# Mutating a minibinder against a bacterial DUF1326 protein

The target was a bacterial DUF1326 domain-containing protein.

Target sequence: MATTTAPVKSRTQYKIKAHSVEACNCQHGCNCQFDGFPNEGFCEFIIGFLVEDGYVGDVNLRGLQAVIAGKYPNAIHEGNGHIVLFVDEKANQQKVDAFASVLSGQLGGMPWEALAGTIARLEGPLRRPIQIKIDKEHSSVHVDGAVELQLTPLKDPVTGKDKTVQIVYPEGGFFWDAGNIATSEHMHAEHGDFKLEWPAKFAAVAEVNWTNQP

Starting binder sequence: NKERDLFIKLVRERIKEADPKTRRVLEKLEKLVLEGKISVNNEESVKKQQPPIFDFLMLLYFFRQIAAEVKAQ

Predicted starting complex, target first:
């Protein structure tokens, strides 16, 4: 992926606020949930984004749905990532291009500027029917023929009742600053030779805020 | 040190126009170089700081980019 050398002022401006629904291969309590190195030594994940509000230049992205599924054979900073990007087929090409430009890192802004160099294989944007439902720790992500993710709340081990747990990064997180923690009831992604499946693992629902503006 | 001075100058220029997350990372990088904990011509000095994994990813990204710019001048 190309590294941008342009001054921030000359780049297309963007600001995106989105709901995120994610799950990964890690058990609850993994070091990576506290900014450490992953206990298992690799990363496999699904993240769904539902844009709550945002723009890229003149393009309004409100309501855009997108999903990334990814594999890193080691920790993310070591690279060799394989990412598949799905975008809701109802989005026009202008919106797809605008969203992809942010994720490419070409417009700057974190985390995408740093992440772009970690990806060895990128597939997509693939246009598919997408349905993301935001319902706290019951949130779900569906991509026709490709992705199923269903969250379920943590449970009190004595009473069996739902338990709310939040992780907060006071100085800011990599993707989100505060996340409500859940468990993956279903977690599956596939596309061609790309396949992952990690039920009963760490999941979270949060809001992300991305921008290249001061 | 000429290279170090230029590195710091380039970091400070980027900080002036940076979004909040980028600024936070660049300010950490500036501080570590000023304190002598990171050497601008030794990438391994970043790893020796043992930063959290995501800070490491972002610090290393900017270190490489700015160090390359120093060498180009």
């Amino acid at each position: 992926m190309a590294t941008t050398t342009a001054p921030v002022k000359s780049r297309t401006q963007y600001k995106i606020k989105a709901h995120s629904v994610e799950a990964c291969n890690c058990q609850h309590g993994c070091n990576c949930q506290f900014d450490g190195f992953p206990n298992e030594g690799f990363c496999e994940f699904i993240i769904g984004f539902l844009v709550e509000d945002g723009y890229v230049g003149d393009v309004n992205l409100r309501g855009l749905q997108a999903v990334i599924a990814g594999k890193y054979p080691n920790a993310i900073h070591e690279g060799n990532g394989h990412i598949v990007l799905f975008v809701d087929e109802k989005a026009n090409q202008q919106k797809v291009d605008a969203f992809a430009s942010v994720l490419s890192g070409q417009l700057g802004g974190m985390p995408w500027e740093a992440l772009a160099g970690t990806i060895a294989r990128l597939e997509g944007p693939l246009r598919r029917p997408i349905q993301i439902k935001i319902d706290k720790e019951h949130s779900s992500v569906h991509v026709d023929g490709a992705v199923e993710l269903q969250l379920t709340p943590l449970k009190d081990p004595v009473t069996g009742k739902d338990k709310t747990v939040q992780i907060v990064y006071p100085e800011g997180g990599f993707f989100w600053d505060a996340g409500n923690i859940a468990t993956s009831e279903h977690m599956h992604a596939e596309h061609g030779d790309f396949k992952l499946e990690w039920p009963a693992k760490f999941a979270a629902v949060a809001e992300v805020n991305w921008t290249n503006q001061p | 040190n000429k290279e170090r001075d230029l590195f710091i100058k380039l970091v400070r220029e980027r900080i002036k126009e940076a979004d909040p997350k980028t600024r936070r990372v660049l300010e950490k990088l500036e501080k570590l170089v000023l304190e002598g904990k990171i050497s601008v011509n030794n990438e391994e000095s970043v790893k020796k700081q043992q930063p959290p994994i995501f800070d490491f990813l972002m610090l290393l990204y900017f270190f490489r980019q700015i160090a390359a710019e120093v060498k180009a001048q």

All structures and binding effects described here, however plausible, were computed rather than measured.

## I53→A/F54→G

The first mutant shortened two side chains in binder helix 4. I53 had rested against target D35, G36 and F37, and F54 against target F174. The mutant outperformed the starting design in silico, and both mutations were carried forward. A53 kept a backbone hydrogen bond to target D35 and still met G36 and F37, while G54 only grazed F174. Smaller residues may have seated the helix more comfortably, although neither mutation was tested alone.

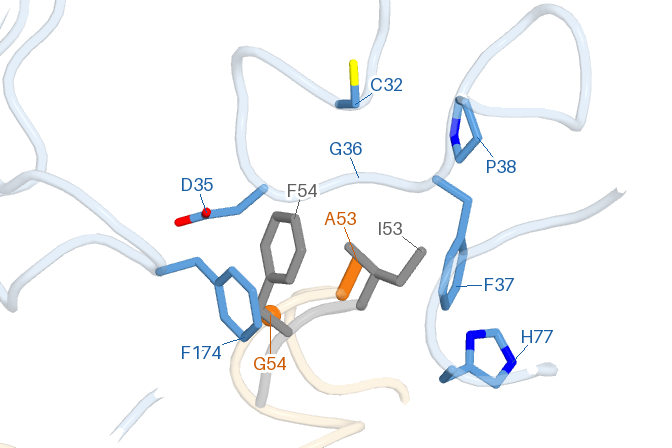
I53→A/F54→G near target D35, G36, F37 and F174, with old side chains gray, new ones orange and target residues blue. These views use one predicted model apiece and draw its polar contacts as dashes; a bond that most other predictions lack is treated as absent in the text.

## A18→S/A53→P

Binder loop residue A18 had brushed target P214, and A53 had hydrogen-bonded to the backbone of target D35. Predicted affinity was lower than for the best design so far. P53 lay against target D35, G36 and F37 without that bond, S18 still brushed P214, and binder R14 gained a salt bridge to target E113. Proline has no amide hydrogen to donate, which probably explained the setback.

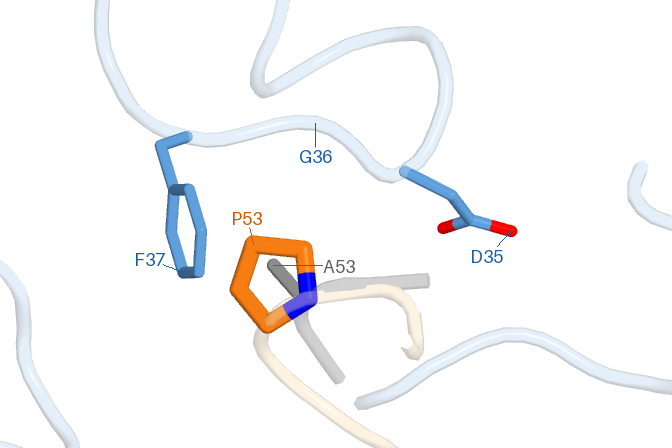
A53→P beside target D35, G36 and F37.

## D19→N/G54→M

In the binder, loop residue D19 had leaned on target T211 and N212, while G54 had scarcely reached target F174. This mutant underperformed by a wide margin in silico. M54 made fuller contact with F174, but N19 only skimmed target Q213 and P214, and binder K21 lost contact with target M110. Disturbing the region around D19 may have outweighed any added packing.

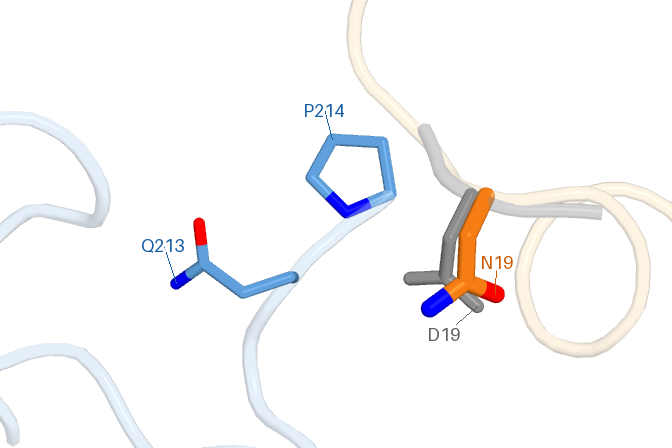
D19→N near target Q213 and P214, with the old binder laid onto the new pose.

## L6→E/E17→R/A18→G/M58→L

Binder L6 had no lasting target contact, E17 and A18 had grazed target P214, and M58, in helix 4, had packed against target M110 and F174. The combination lowered predicted affinity. L58 retained both partners, R17 reached target V8, and E6 stayed clear. Binder G54 gained a backbone hydrogen bond to target D35, but binder D55 also approached that like-charged residue, and L57 lost target A114 and T118. Repulsion and looser packing were plausible causes.

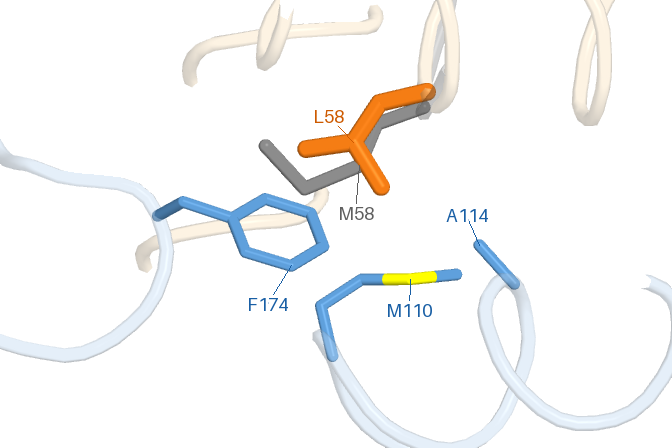
M58→L among target M110, A114 and F174.

## A18→M/K21→F

K21, in binder helix 2, had lain against target M110 and hydrogen-bonded to the backbone of target G173 and F174; A18 had lightly touched target P214. Predicted affinity was far lower. M18 remained peripheral, and F21 kept the M110 contact but lost the hydrogen bonds. A phenyl ring can mimic lysine's hydrocarbon stem but not its ammonium tip, which suggested that the tip mattered.

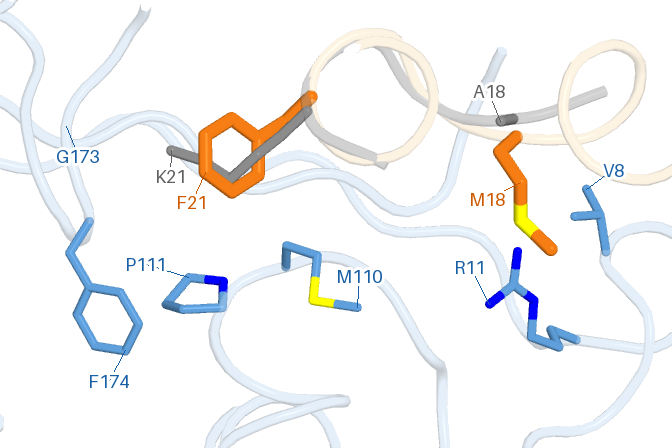
A18→M/K21→F with target V8, M110, G173 and F174.

## G54→H/Q73→T

Binder G54 had made only glancing contact with target F174, and the terminal Q73 had no steady partner. Predicted affinity was essentially unchanged, and the mutations were not kept. H54 hydrogen-bonded to target D35 and the C32 backbone and packed against D35, Y169 and F174, while T73 remained free. A large residue could evidently fit at position 54, but the cost of burying polar groups may have offset its new contacts.

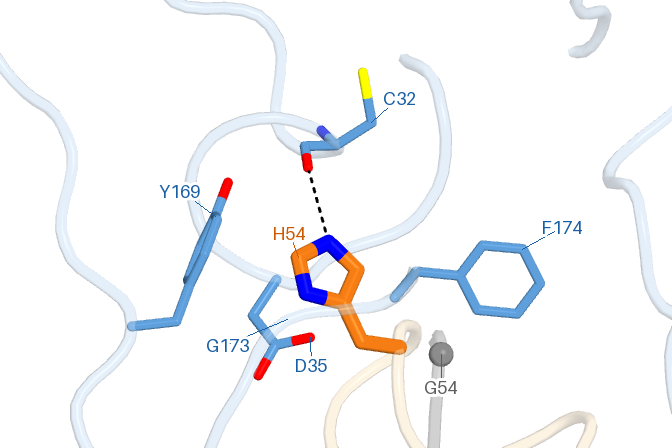
G54→H among target C32, D35, Y169 and F174.

## D19→I/P52→K/L57→Q

L57, in binder helix 4, had nestled among target H77, A114, L115, T118 and F174. In the binder's loops, D19 had met target T211 and N212, and P52 target D35. The mutant greatly underperformed the best design so far in silico. The binder shifted: Q57 kept only F174, K52 had no steady contact, and I19 moved to target P214. Binder K21 and R24 gained salt bridges to target D177 and E171, respectively, but K21 lost its M110 contact and F174 hydrogen bond. Placing a polar amide in a largely hydrophobic site probably contributed.

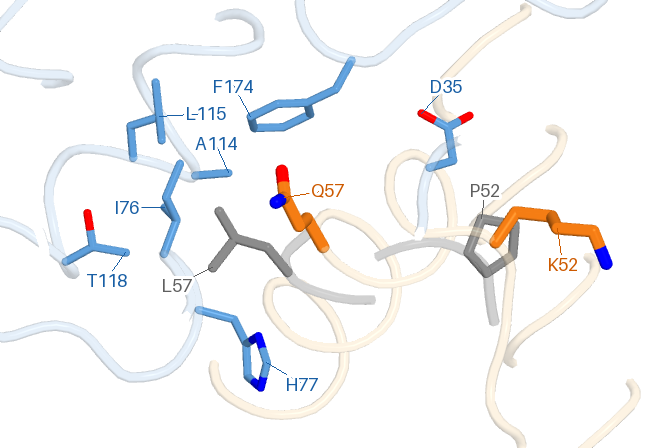
P52→K/L57→Q with target D35, H77, A114, L115, T118 and F174.

## D19→R/G54→F/Q65→E

Binder D19 had contacted target T211 and N212, while G54 and Q65, both in helix 4, had brushed target F174 and E113, respectively. Predicted affinity was much lower. The binder could not be placed reliably, so no contacts could explain the result. Charge reversal at position 19 and an acid near target E113 were both possible causes.

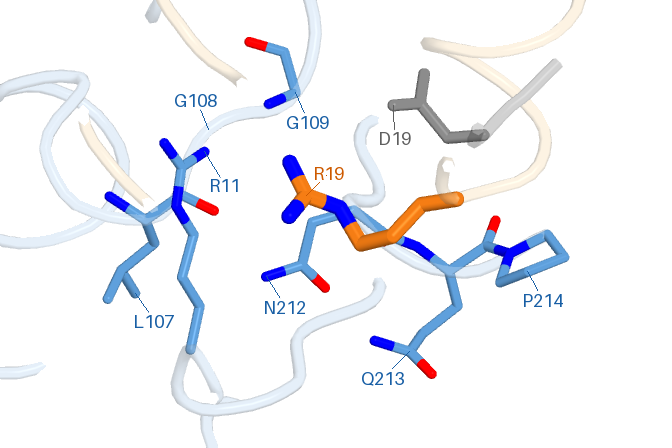
D19→R near target R11, N212, Q213 and P214, with the mutant laid onto the earlier design's pose.

## Y61→S/F62→A/Q65→E/Q73→R

On binder helix 4, Y61 had covered target M110, E113 and A114 and hydrogen-bonded to E113, F62 had touched M110, and Q65 had grazed E113. Binder Q73 had been free. In silico, this mutant underperformed. S61 retained only A114, and A62 and R73 had no stable partners. E65 hydrogen-bonded to target T5 but sat near the acidic E113. Lost packing on M110, the missing bond to E113 and repulsion could each have played a part.

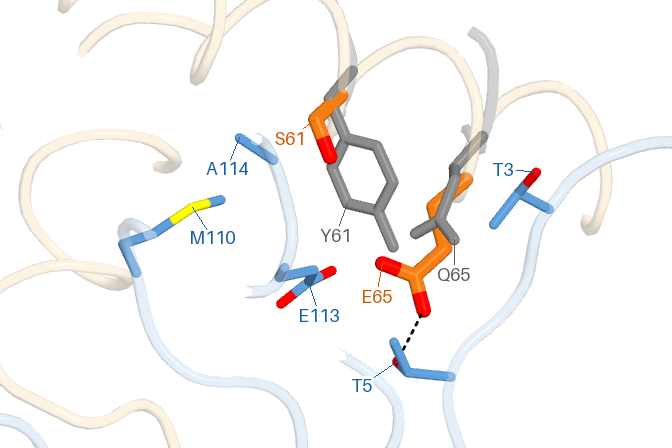
Y61→S/Q65→E near target T5, M110, E113 and A114.

## F56→L/Y61→H/F62→M

This mutant changed three aromatic residues of binder helix 4. F56 had rested on target F37 and H77, Y61 on target M110, E113 and A114, and F62 on M110. Predicted affinity was higher, and the mutant became the best design so far. L56 still met H77, H61 kept the E113 hydrogen bond and A114 contact, and M62 stayed against M110. Binder M58 also reached A114. Unlike serine and alanine, histidine and methionine trimmed bulk while preserving key interactions, perhaps allowing a closer fit, though L56 may have shared the credit.

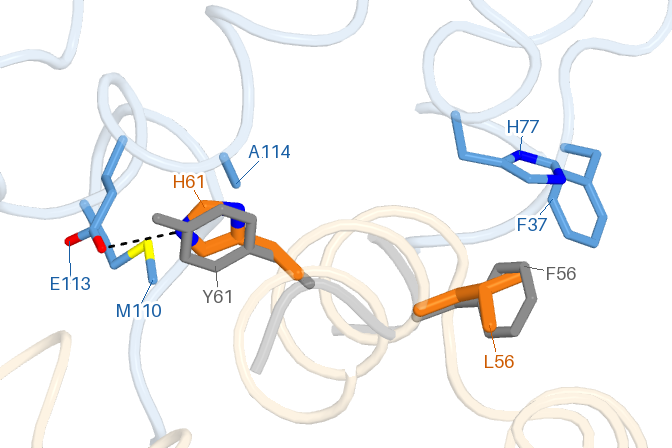
F56→L/Y61→H with target F37, H77, M110, E113 and A114.

## E17→K/K21→L/R23→M/H61→F

In the updated binder, E17 had formed a salt bridge with target K9, and R23 had skimmed target P214. K21 had hydrogen-bonded to target G173 and F174, and H61 to target E113. The mutant underperformed heavily in silico. L21 and F61 both packed against target M110 but could not make those hydrogen bonds. K17 lost the salt bridge, M23 had no steady contact, and binder M58 left target A114. Hydrophobic contact apparently could not replace the polar interactions.

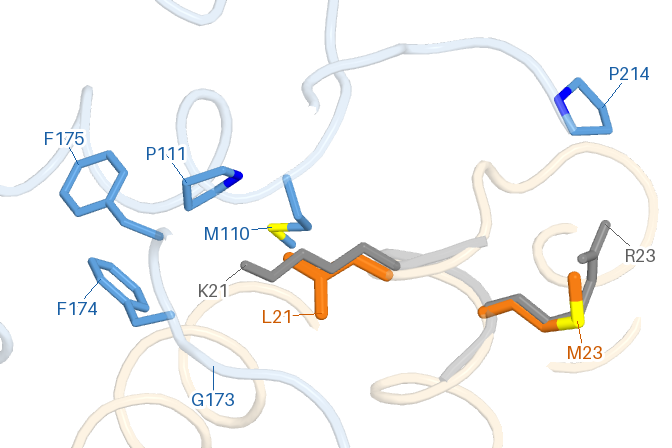
K21→L/R23→M near target M110, G173, F174 and P214.

## A18→Q/K21→V/R23→E/P52→S

Binder A18 and R23 had lain at the edge of target P214, K21 had engaged target M110, G173 and F174, and P52 had touched target D35. The result was a far lower predicted affinity. No dependable arrangement of the complex emerged, leaving the cause uncertain, although valine could not have supplied lysine's side-chain hydrogen bonds.

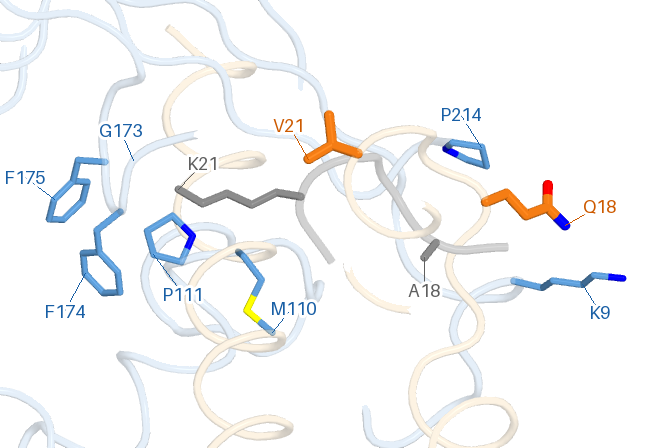
A18→Q/K21→V near target M110, G173, F174 and P214, with the mutant laid onto the earlier design's pose.

## E17→Q/D19→L/K21→S/M58→V

Binder E17 had paired with target K9, and D19 had lain along target T211 to Q213. K21 had held target M110, G173 and F174, and M58 had met target M110, A114 and F174. Predicted affinity fell sharply, and the binder moved. L19 extended to target P214, but Q17 and S21 lost their partners and V58 lost A114. Binder L57 and M62 also separated from target T118 and M110, respectively. Losing K21 was again a likely factor, as was valine's short reach at position 58.

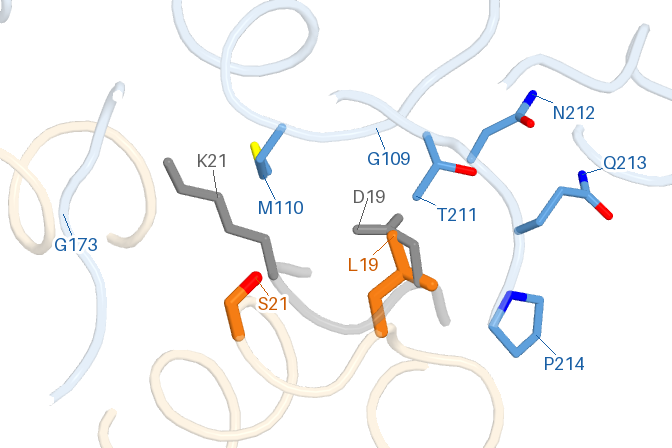
D19→L/K21→S with target M110, G173 and T211 to P214.

## E17→V/A18→S/P51→L/Q65→V

E17, in binder helix 1, had made the salt bridge to target K9, and A18 had brushed target P214. Binder P51 and Q65 had no persistent contacts. This mutant outperformed the best design so far in silico and replaced it. The new residues made only light contacts: V17 with target V8 and P214, S18 with P214, L51 with target G36 and F37, and V65 with target E113. Binder L57 gained target I76, and A53 exchanged its backbone bond to target D35 for bonds to C32 and G36. This reseating may have helped, but no single mutation could be credited.

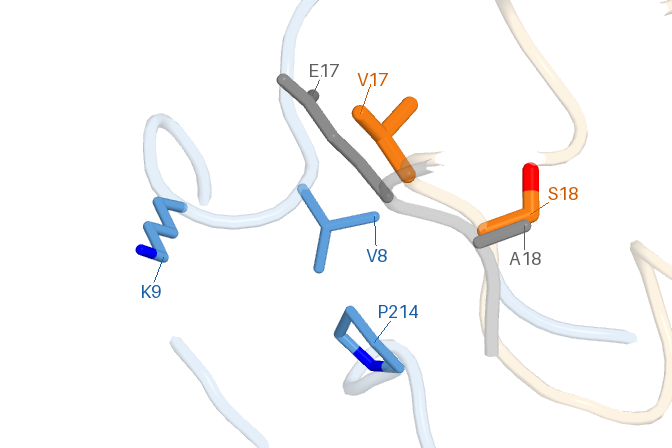
E17→V/A18→S beside target V8, K9 and P214.

## P52→S/A53→V/L57→F

Binder P52 had come to rest on target Q33 and F34, and A53 had bonded to target C32 and G36. L57 had sat among target I76, H77, A114, L115, T118 and F174. Predicted affinity was lower for the mutant. S52 and V53 moved onto target D35, and F57 kept leucine's partners except I76. Binder K21 lost its hold on F174, and L56 lost H77. The larger residues at 53 and 57 may have nudged the binder out of its seat.

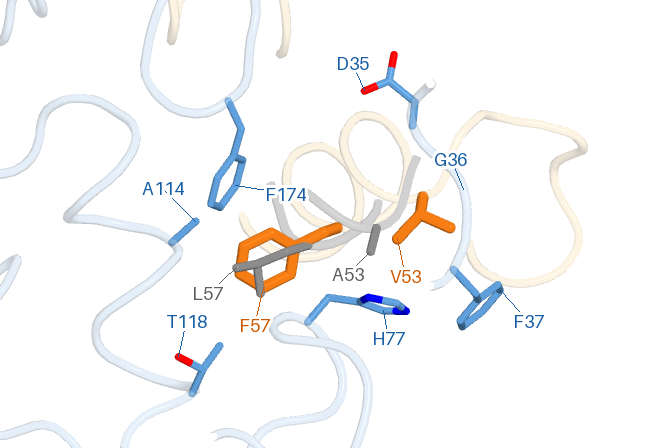
A53→V/L57→F among target D35, F37, H77, A114, T118 and F174.

## The design carrying E17→V/A18→S/P51→L/I53→A/F54→G/F56→L/Y61→H/F62→M/Q65→V

The best design overall combined these mutations. It far outperformed the starting design in silico, and its interface was predicted with confidence.

Final binder sequence: NKERDLFIKLVRERIKVSDPKTRRVLEKLEKLVLEGKISVNNEESVKKQQLPAGDLLMLLHMFRVIAAEVKAQ

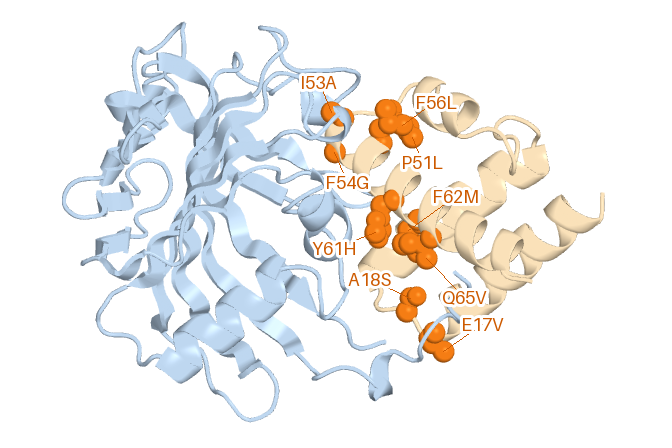
The final complex, with the target pale blue, the binder pale orange and side chains that differ from the start as orange spheres.

## What the predictions favored

The predictions favored a binder whose helix 4 presented medium-sized hydrophobic side chains: L56 against target F37 and H77, L57 among target I76, H77, A114, L115, T118 and F174, and M58 and M62 over target M110. Position 61 suited a residue such as histidine that could both pack and hydrogen-bond to target E113. At position 53 they favored a small residue with its backbone free to hydrogen-bond, while position 54 accepted glycine or histidine.

Outside that helix, they favored keeping binder K21, which bonded to the backbone of target G173 and F174, and D19, beside target T211 and N212. Every mutant that replaced either had far lower predicted affinity, although each carried other mutations too. Binder R24, bonded to the target E171 backbone, was never varied.

The changes to avoid, all inferred from combined mutations, were replacing binder D19, K21 or P52, or introducing proline at 53, a polar or bulkier residue at 57, very short side chains at 61 and 62, or an acid near target E113. Extra contacts and salt bridges did not in themselves ensure higher predicted affinity.